The target was a serine kinase.

Target sequence: MVSRNMTINIPSGLEARPVALLVQVASQYESKIMVETGSKQINAKSIMGMMSLGLDEGENLTVVADGVDEEEAINHIERYLSSK

Starting binder sequence: PSPEERRRREQLKARLRAEIAALDKVIRRRAARGIEERPFSEEDVEDLEPLFEDPKGMSPQYKASIREFGRSLEVLRKFRAELAEFLRELEAQ

Modelled complex:
């Protein structure tokens, strides 16, 4: 199980388009992937869940990946959040 | 685009269509009853629940957060419009 704090560098924040693409990234991996912010814990493979966070650019989240491909998953998610 | 990228794009389009259909069901029910603002009902959550990828991992706190998310019909319509726009862009590629 790996955990990493990440900052959203997507100018629009986590709106529908960037969320759907992020969910597709997360869904490539077998690992369980959770996103934590404040008291909320969200499945990173759920578009509706991720949109419910309402996070803007510059806000932080913690990604937790647990599985056989956990390192690859968390690295890919971090690249995605920082590439925009 | 590679064959793998095309497959992922088709999967994403199918997922967006399913999300939009589920939202439409909730929006239509609320609009028909004149409900402008309230949390998602249990029925609303059940309509959306198949779209959450890991039901076994869902805590009661997570489900409560989803209920609060759908508080405003205006917000639901905004989300539906955003997903539909992205779907149209993907279909144009």
């Amino acid at each position: 199980m790996v955990s990493r704090n990440m900052t959203i560098n997507i100018p629009s924040g986590l709106e529908a388009r960037p969320v759907a693409l992020l969910v597709q990234v997360a869904s490539q991996y077998e690992s369980k992937i959770m996103v934590e912010t404040g008291s909320k814990q969200i499945n990173a493979k759920s578009i509706m869940g991720m949109m419910s966070l309402g996070l803007d650019e510059g806000e932080n989240l913690t990604v937790v990946a647990d599985g056989v491909d956990e390192e690859e998953a968390i690295n890919h998610i971090e690249r995605y959040l920082s590439s925009k | 685009p590679s064959p793998e990228e095309r497959r992922r794009r088709e999967q994403l389009k199918a997922r967006l269509r399913a999300e939009i259909a589920a939202l439409d069901k909730v929006i239509r029910r609320r609009a028909a009853r004149g409900i402008e603002e309230r949390p998602f009902s249990e029925e609303d959550v059940e309509d959306l629940e198949p779209l959450f990828e890991d039901p076994k991992g869902m805590s009661p706190q997570y489900k409560a957060s989803i209920r609060e998310f759908g508080r405003s019909l205006e917000v639901l319509r905004k989300f539906r419009a955003e997903l539909a726009e992205f779907l149209r862009e993907l279909e144009a590629q």

Nothing here was measured; all structures and outcomes are computed predictions.

## Design 1: G57Q and F86V

The binder's Gly57, in a loop, had no steady contact with the target, while Phe86, on helix 4, lay against the target's Arg17, Ala20 and Leu21. In the G57Q/F86V variant, the predicted interaction was greatly weakened, and the starting binder remained the incumbent, the best design so far. The variant could not be placed on the target with confidence. Valine was probably too small to replace the ring, though losing a flexible glycine may also have mattered.

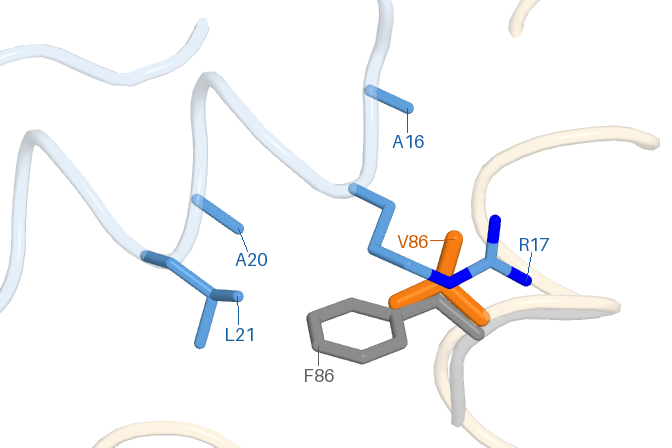
F86V, with the variant laid onto the earlier pose, showing the old side chain in gray, the new in orange, and target residues Ala16, Arg17, Ala20 and Leu21 in blue. These views use one predicted model apiece and draw its polar contacts as dashes; the text goes by what most predictions agree on, which may be fewer bonds.

## Design 2: E46R and E82D

The binder's Glu46 made no lasting target contact. Its Glu82 touched the target's Ala16 and hydrogen-bonded to that residue's backbone, but sat near the target's similarly charged Glu15. The binder carrying E46R and E82D outperformed the incumbent in predicted binding, and both mutations were carried forward.

Arg46 stayed off the interface and Asp82 only grazed Ala16, while the binder's Arg15 and Phe79 gained contacts with the target's Val23 and Ala16, respectively. The shorter acid may have eased repulsion from Glu15, but neither mutation was tested alone.

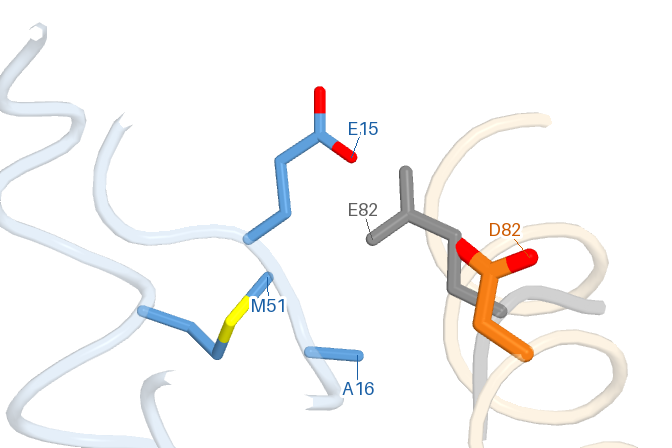
E82D beside the target's Glu15, Ala16 and Met51.

## Design 3: A31E and F69E

The binder's Ala31 had no steady partner on the target, whereas Phe69, on helix 3, rested on the target's Met48, Met51 and Ser52. For the A31E/F69E variant, binding was expected to be weaker than the incumbent's. Glu31 found no partner either, and Glu69 formed a salt bridge with the target's Lys40. The binder's Phe40 and Ile66 also lost touch with Met48. The new charge pair apparently could not repay the lost hydrophobic packing.

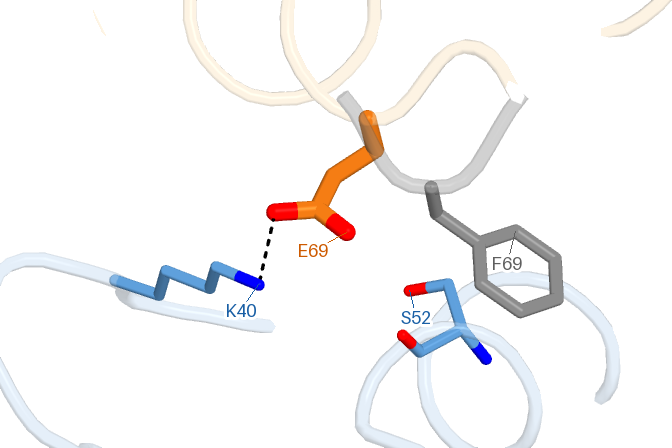
F69E near the target's Lys40 and Ser52, with the old binder laid onto the new pose.

## Design 4: S65E and F69R

The binder's Ser65 touched the target's Lys40 and hydrogen-bonded to its Ser52, a helical turn from where Phe69 covered the target's methionines. The S65E/F69R pair was predicted to reduce affinity sharply relative to the incumbent. Glu65 kept the Lys40 contact without the hydrogen bond, and Arg69 reached only Ser52. Methionine pairs well with aromatic rings, so a charge of either sign probably suited position 69 poorly, although S65E may have shared the blame.

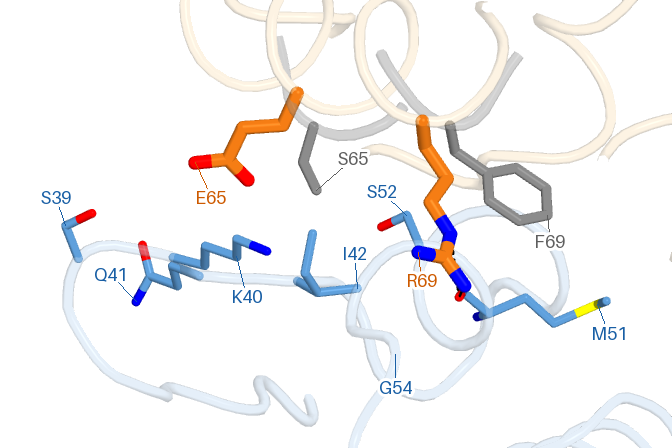
F69R and S65E with target residues including Lys40, Met51 and Ser52.

## Design 5: F86W and E89W

Both binder positions met the target's Arg17, Phe86 through packing and Glu89 through a salt bridge. In predicted binding, F86W with E89W made the binder far inferior to the incumbent. No reliable bound arrangement emerged, so there were no new contacts to interpret. The bulky tryptophans may have crowded this part of the interface, and position 89 no longer had a charge to offer the arginine.

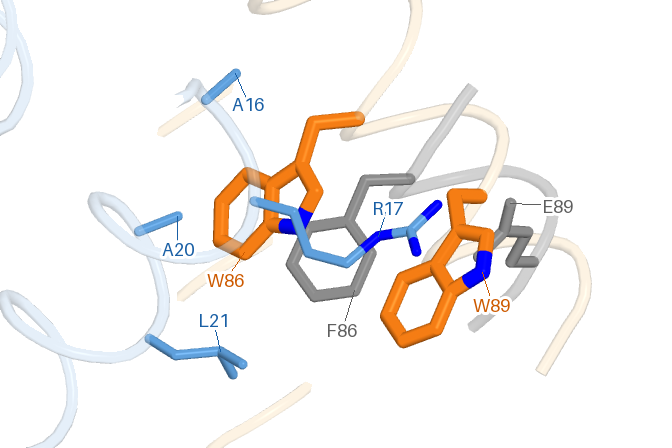
F86W and E89W with the target's Ala16, Arg17, Ala20 and Leu21.

## Design 6: F79M

Phe79, on the binder's helix 4, sat against the target's Ala16, Ile47, Met48 and Met51. In the F79M variant, the modelled interaction was weakened relative to the incumbent. Met79 still reached the target's methionines but no longer met Ala16 or Ile47. Because this mutation came alone, it suggested that hydrophobicity was not enough: a broad ring seemed to span the target's neighbouring helices better than a slender, flexible chain.

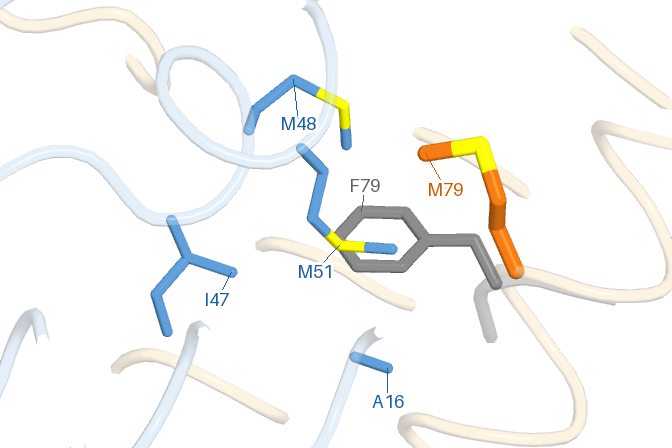
F79M among the target's Ala16, Ile47, Met48 and Met51.

## Design 7: F79I and E89D

This design replaced the same Phe79 ring and shortened the binder's Glu89, the salt-bridge partner of the target's Arg17. Carrying F79I and E89D, the binder was predicted to underperform the incumbent. Asp89 preserved the salt bridge, whereas Ile79 touched only the target's Met51. Reduced coverage at position 79 was the likelier cause, in keeping with F79M, though a cost from the shorter acid could not be excluded.

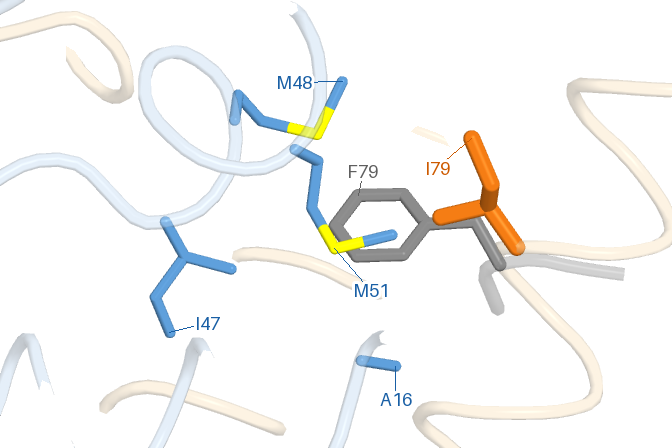
F79I with the target's Ala16, Ile47, Met48 and Met51.

## Design 8: F86H and E89Q

The binder's Phe86, which lay across the target's Arg17, Ala20 and Leu21, became histidine, and Glu89, paired with Arg17, became glutamine. For the F86H/E89Q variant, expected binding was much weaker than the incumbent's. Its position on the target was too uncertain to assign contacts. A smaller, more polar ring and a neutral amide plausibly gave up both nonpolar packing and charge attraction.

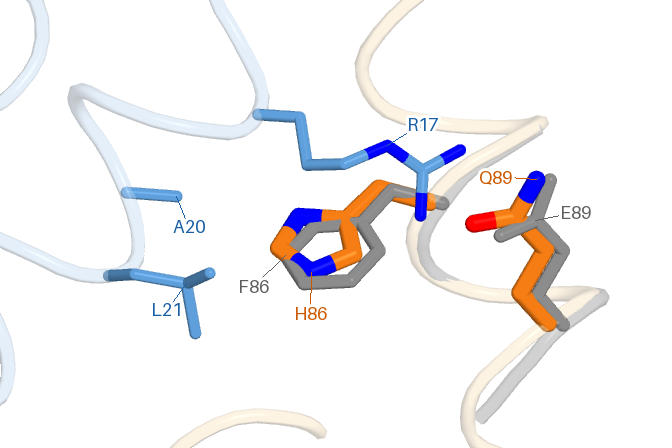
F86H and E89Q by the target's Arg17, Ala20 and Leu21, with the variant laid onto the earlier pose.

## Design 9: Y62E

Tyr62, on the binder's helix 3, leaned on the target's strand residues Ile42 and Asn43 and hydrogen-bonded to Ser46 in the adjoining loop. Y62E was predicted to enhance affinity greatly, and this design became the incumbent, retaining E46R and E82D.

Glu62 still touched Ile42 and now hydrogen-bonded to the backbone of Asn43. The binder's Glu53 also gained a hydrogen bond to Asn43 and a salt bridge with the target's Lys45. A carboxylate is a good acceptor for an exposed backbone NH, so Glu62 may have anchored the binder to the strand and helped position Glu53.

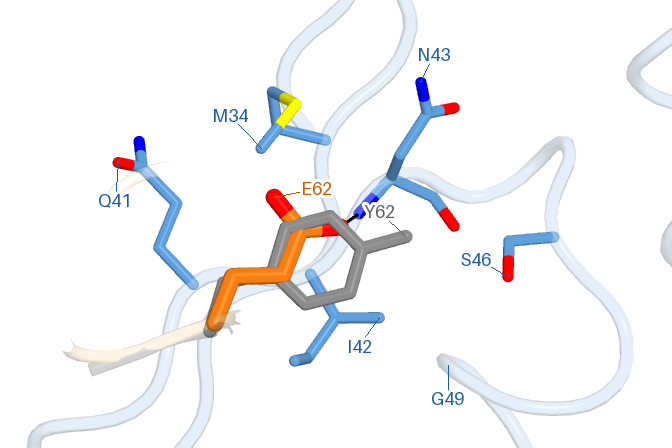
Y62E with target residues including Ile42, Asn43 and Ser46.

## Design 10: P3E and E62V

The binder's Pro3 had no stable target contact, while Glu62 engaged the target's Ile42 and the Asn43 backbone. P3E with E62V left the binder far inferior to the new incumbent in computed binding. Glu3 remained off the interface. Val62 kept the Ile42 contact, but the hydrogen bonds to Asn43 from binder positions 62 and 53 disappeared. Valine's side chain cannot accept a hydrogen bond, which made E62V the more plausible cause.

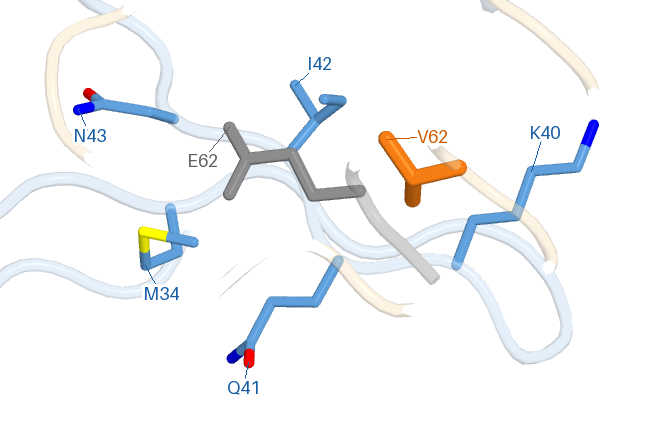
E62V with target residues including Gln41, Ile42 and Asn43.

## Design 11: E62I

Here the binder's Glu62 was changed alone, at its contact with the target's Ile42 and Asn43. In the E62I variant, the predicted interaction was severely weakened. Ile62 met the target's Met34 instead, and the binder's contacts around the target's Met48 were rearranged. The new hydrophobic contact seemed a poor substitute for the backbone hydrogen bond.

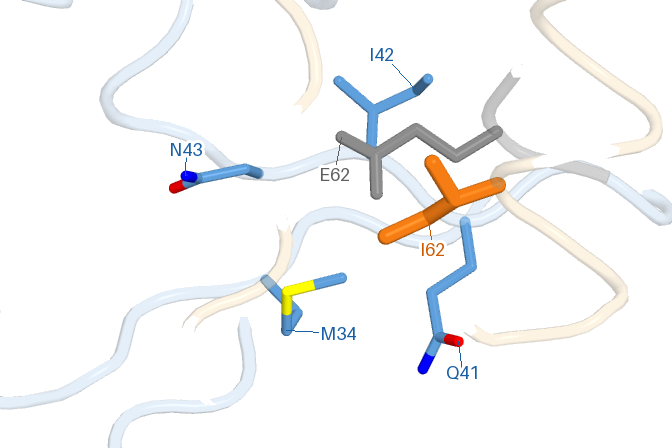
E62I beside the target's Met34, Gln41, Ile42 and Asn43.

## Design 12: Q61F and F86Y

The binder's Gln61 just brushed the target's Ser39, and Phe86 covered the target's Arg17, Ala20 and Leu21. The binder carrying Q61F and F86Y fell short of the incumbent in modelled binding. Both new residues kept their predecessors' partners, so the contacts did not explain the result. A hydroxyl near a nonpolar surface or a largely exposed ring at position 61 might have carried a cost.

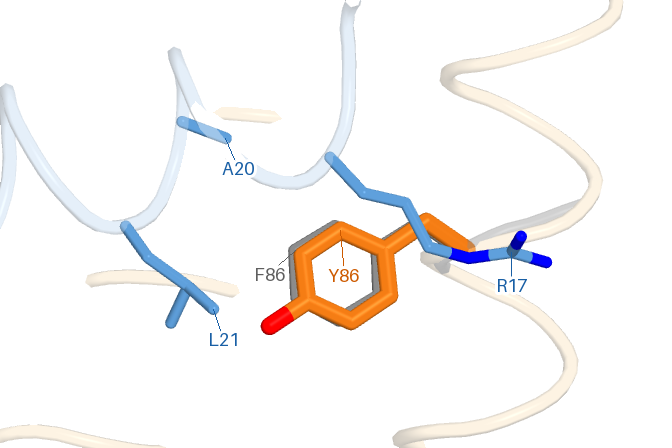
F86Y against the target's Arg17, Ala20 and Leu21.

## Design 13: E62F

This mutation put an aromatic ring back at binder position 62, where glutamate touched the target's Ile42 and bonded to the Asn43 backbone. For the E62F variant, binding was expected to be far weaker than the incumbent's. Phe62 lay against the target's Ile42 and Gly49 without that bond. The binder's Glu53 also lost its salt bridge to Lys45, and its Ser65 the hydrogen bond to Ser52. Again, packing apparently could not replace the polar contacts.

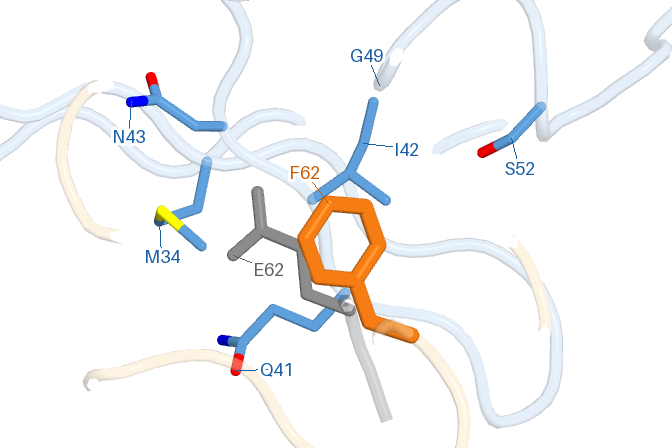
E62F with target residues including Ile42, Asn43, Gly49 and Ser52.

## Design 14: F86I

The binder's Phe86, spanning the target's Arg17, Ala20 and Leu21, was now mutated by itself. F86I was computed to be a strongly affinity-reducing change. Ile86 reached only Arg17, and farther away the binder's Glu53 lost its links to the target's Asn43 and Lys45. Together with the earlier substitutions, this suggested that the site favored a flat, nonpolar ring of phenylalanine's size.

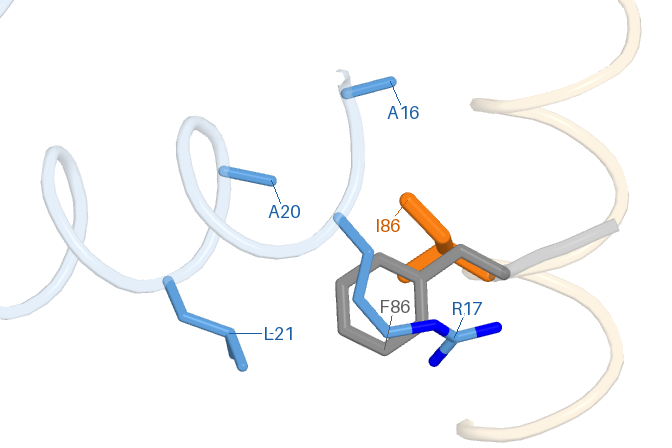
F86I near the target's Ala16, Arg17, Ala20 and Leu21.

## Design 15: E62F and F69Y

The binder's Glu62 held the target's strand at Ile42 and Asn43, while Phe69 sat on the target's Met48, Met51 and Ser52. In predicted binding, E62F with F69Y made the binder much inferior to the incumbent. Tyr69 kept the same partners, but Phe62 again settled on the target's Ile42 and Gly49, and the binder's Glu53 lost its polar contacts. E62F alone had been enough for a large decline, so little could be concluded about F69Y.

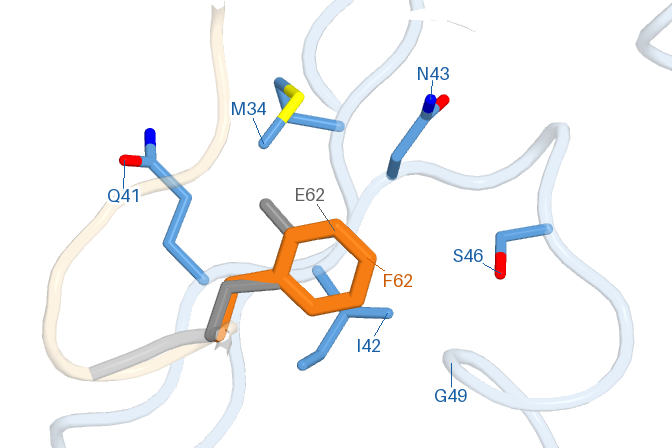
E62F with target residues including Ile42, Asn43, Ser46 and Gly49.

## Design 16: R8N

Arg8, on the binder's helix 1, made a backbone hydrogen bond to the target's Gln24 and rested against its Gln28. In the R8N variant, the predicted interaction was roughly preserved, and the incumbent was kept. Asn8 retained those contacts and added a hydrogen bond to Gln28. The backbone bond presumably needed no particular side chain, and the added bond may have gained little in competition with water.

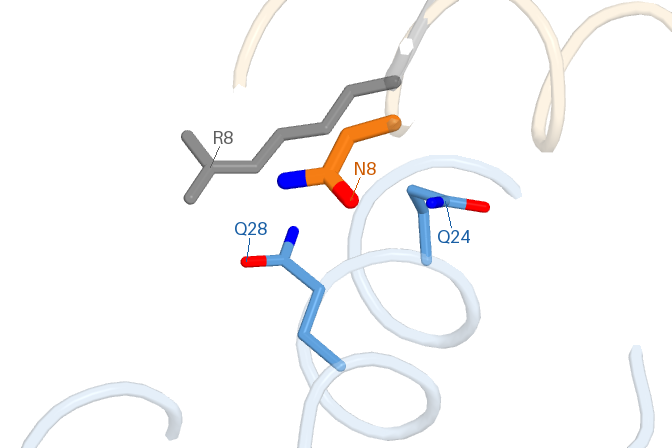
R8N beside the target's Gln24 and Gln28.

## The best design and the target's preferences

Design 9 ranked highest overall. It carried E46R, E82D and Y62E, had a confidently modelled interface, and was predicted to bind far better than the starting binder.

Final binder sequence: PSPEERRRREQLKARLRAEIAALDKVIRRRAARGIEERPFSEEDVRDLEPLFEDPKGMSPQEKASIREFGRSLEVLRKFRADLAEFLRELEAQ

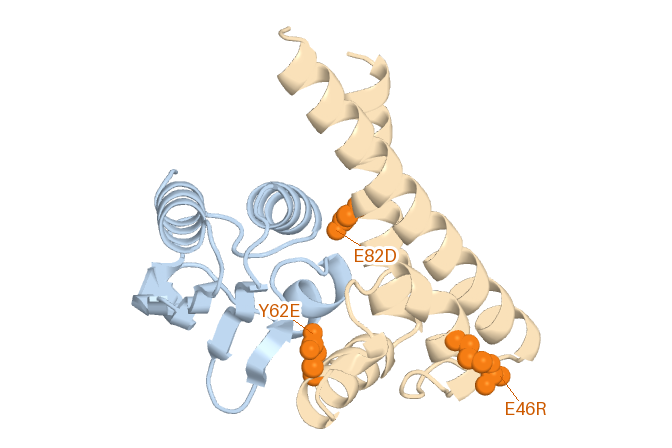
The whole final complex, with the target in pale blue, the binder in pale orange and the side chains that differ from the start as orange spheres.

The predictions favored phenylalanine at binder positions 79 and 86, the first spanning the target's Ala16, Ile47 and Met51, the second covering its Arg17, Ala20 and Leu21. Single mutations supported both preferences. They also appeared to favor a ring at position 69, over the target's Met48 and Met51, although that position was only changed alongside others.

At the target's strand, the predictions favored glutamate at binder position 62, bonded to the Asn43 backbone, with the binder's Glu53 engaging Asn43 and Lys45. The best design also kept Ser65 bonded to the target's Ser52 and Glu89 paired with its Arg17, and had the shorter Asp82 together with Arg46, but these contributions were not isolated. Position 8 accepted either arginine or asparagine.

By these predictions, the things to avoid were aliphatic or aromatic residues at position 62, non-aromatic replacements at 79 and 86, and probably a charge at 69 or a larger or more polar ring at 86.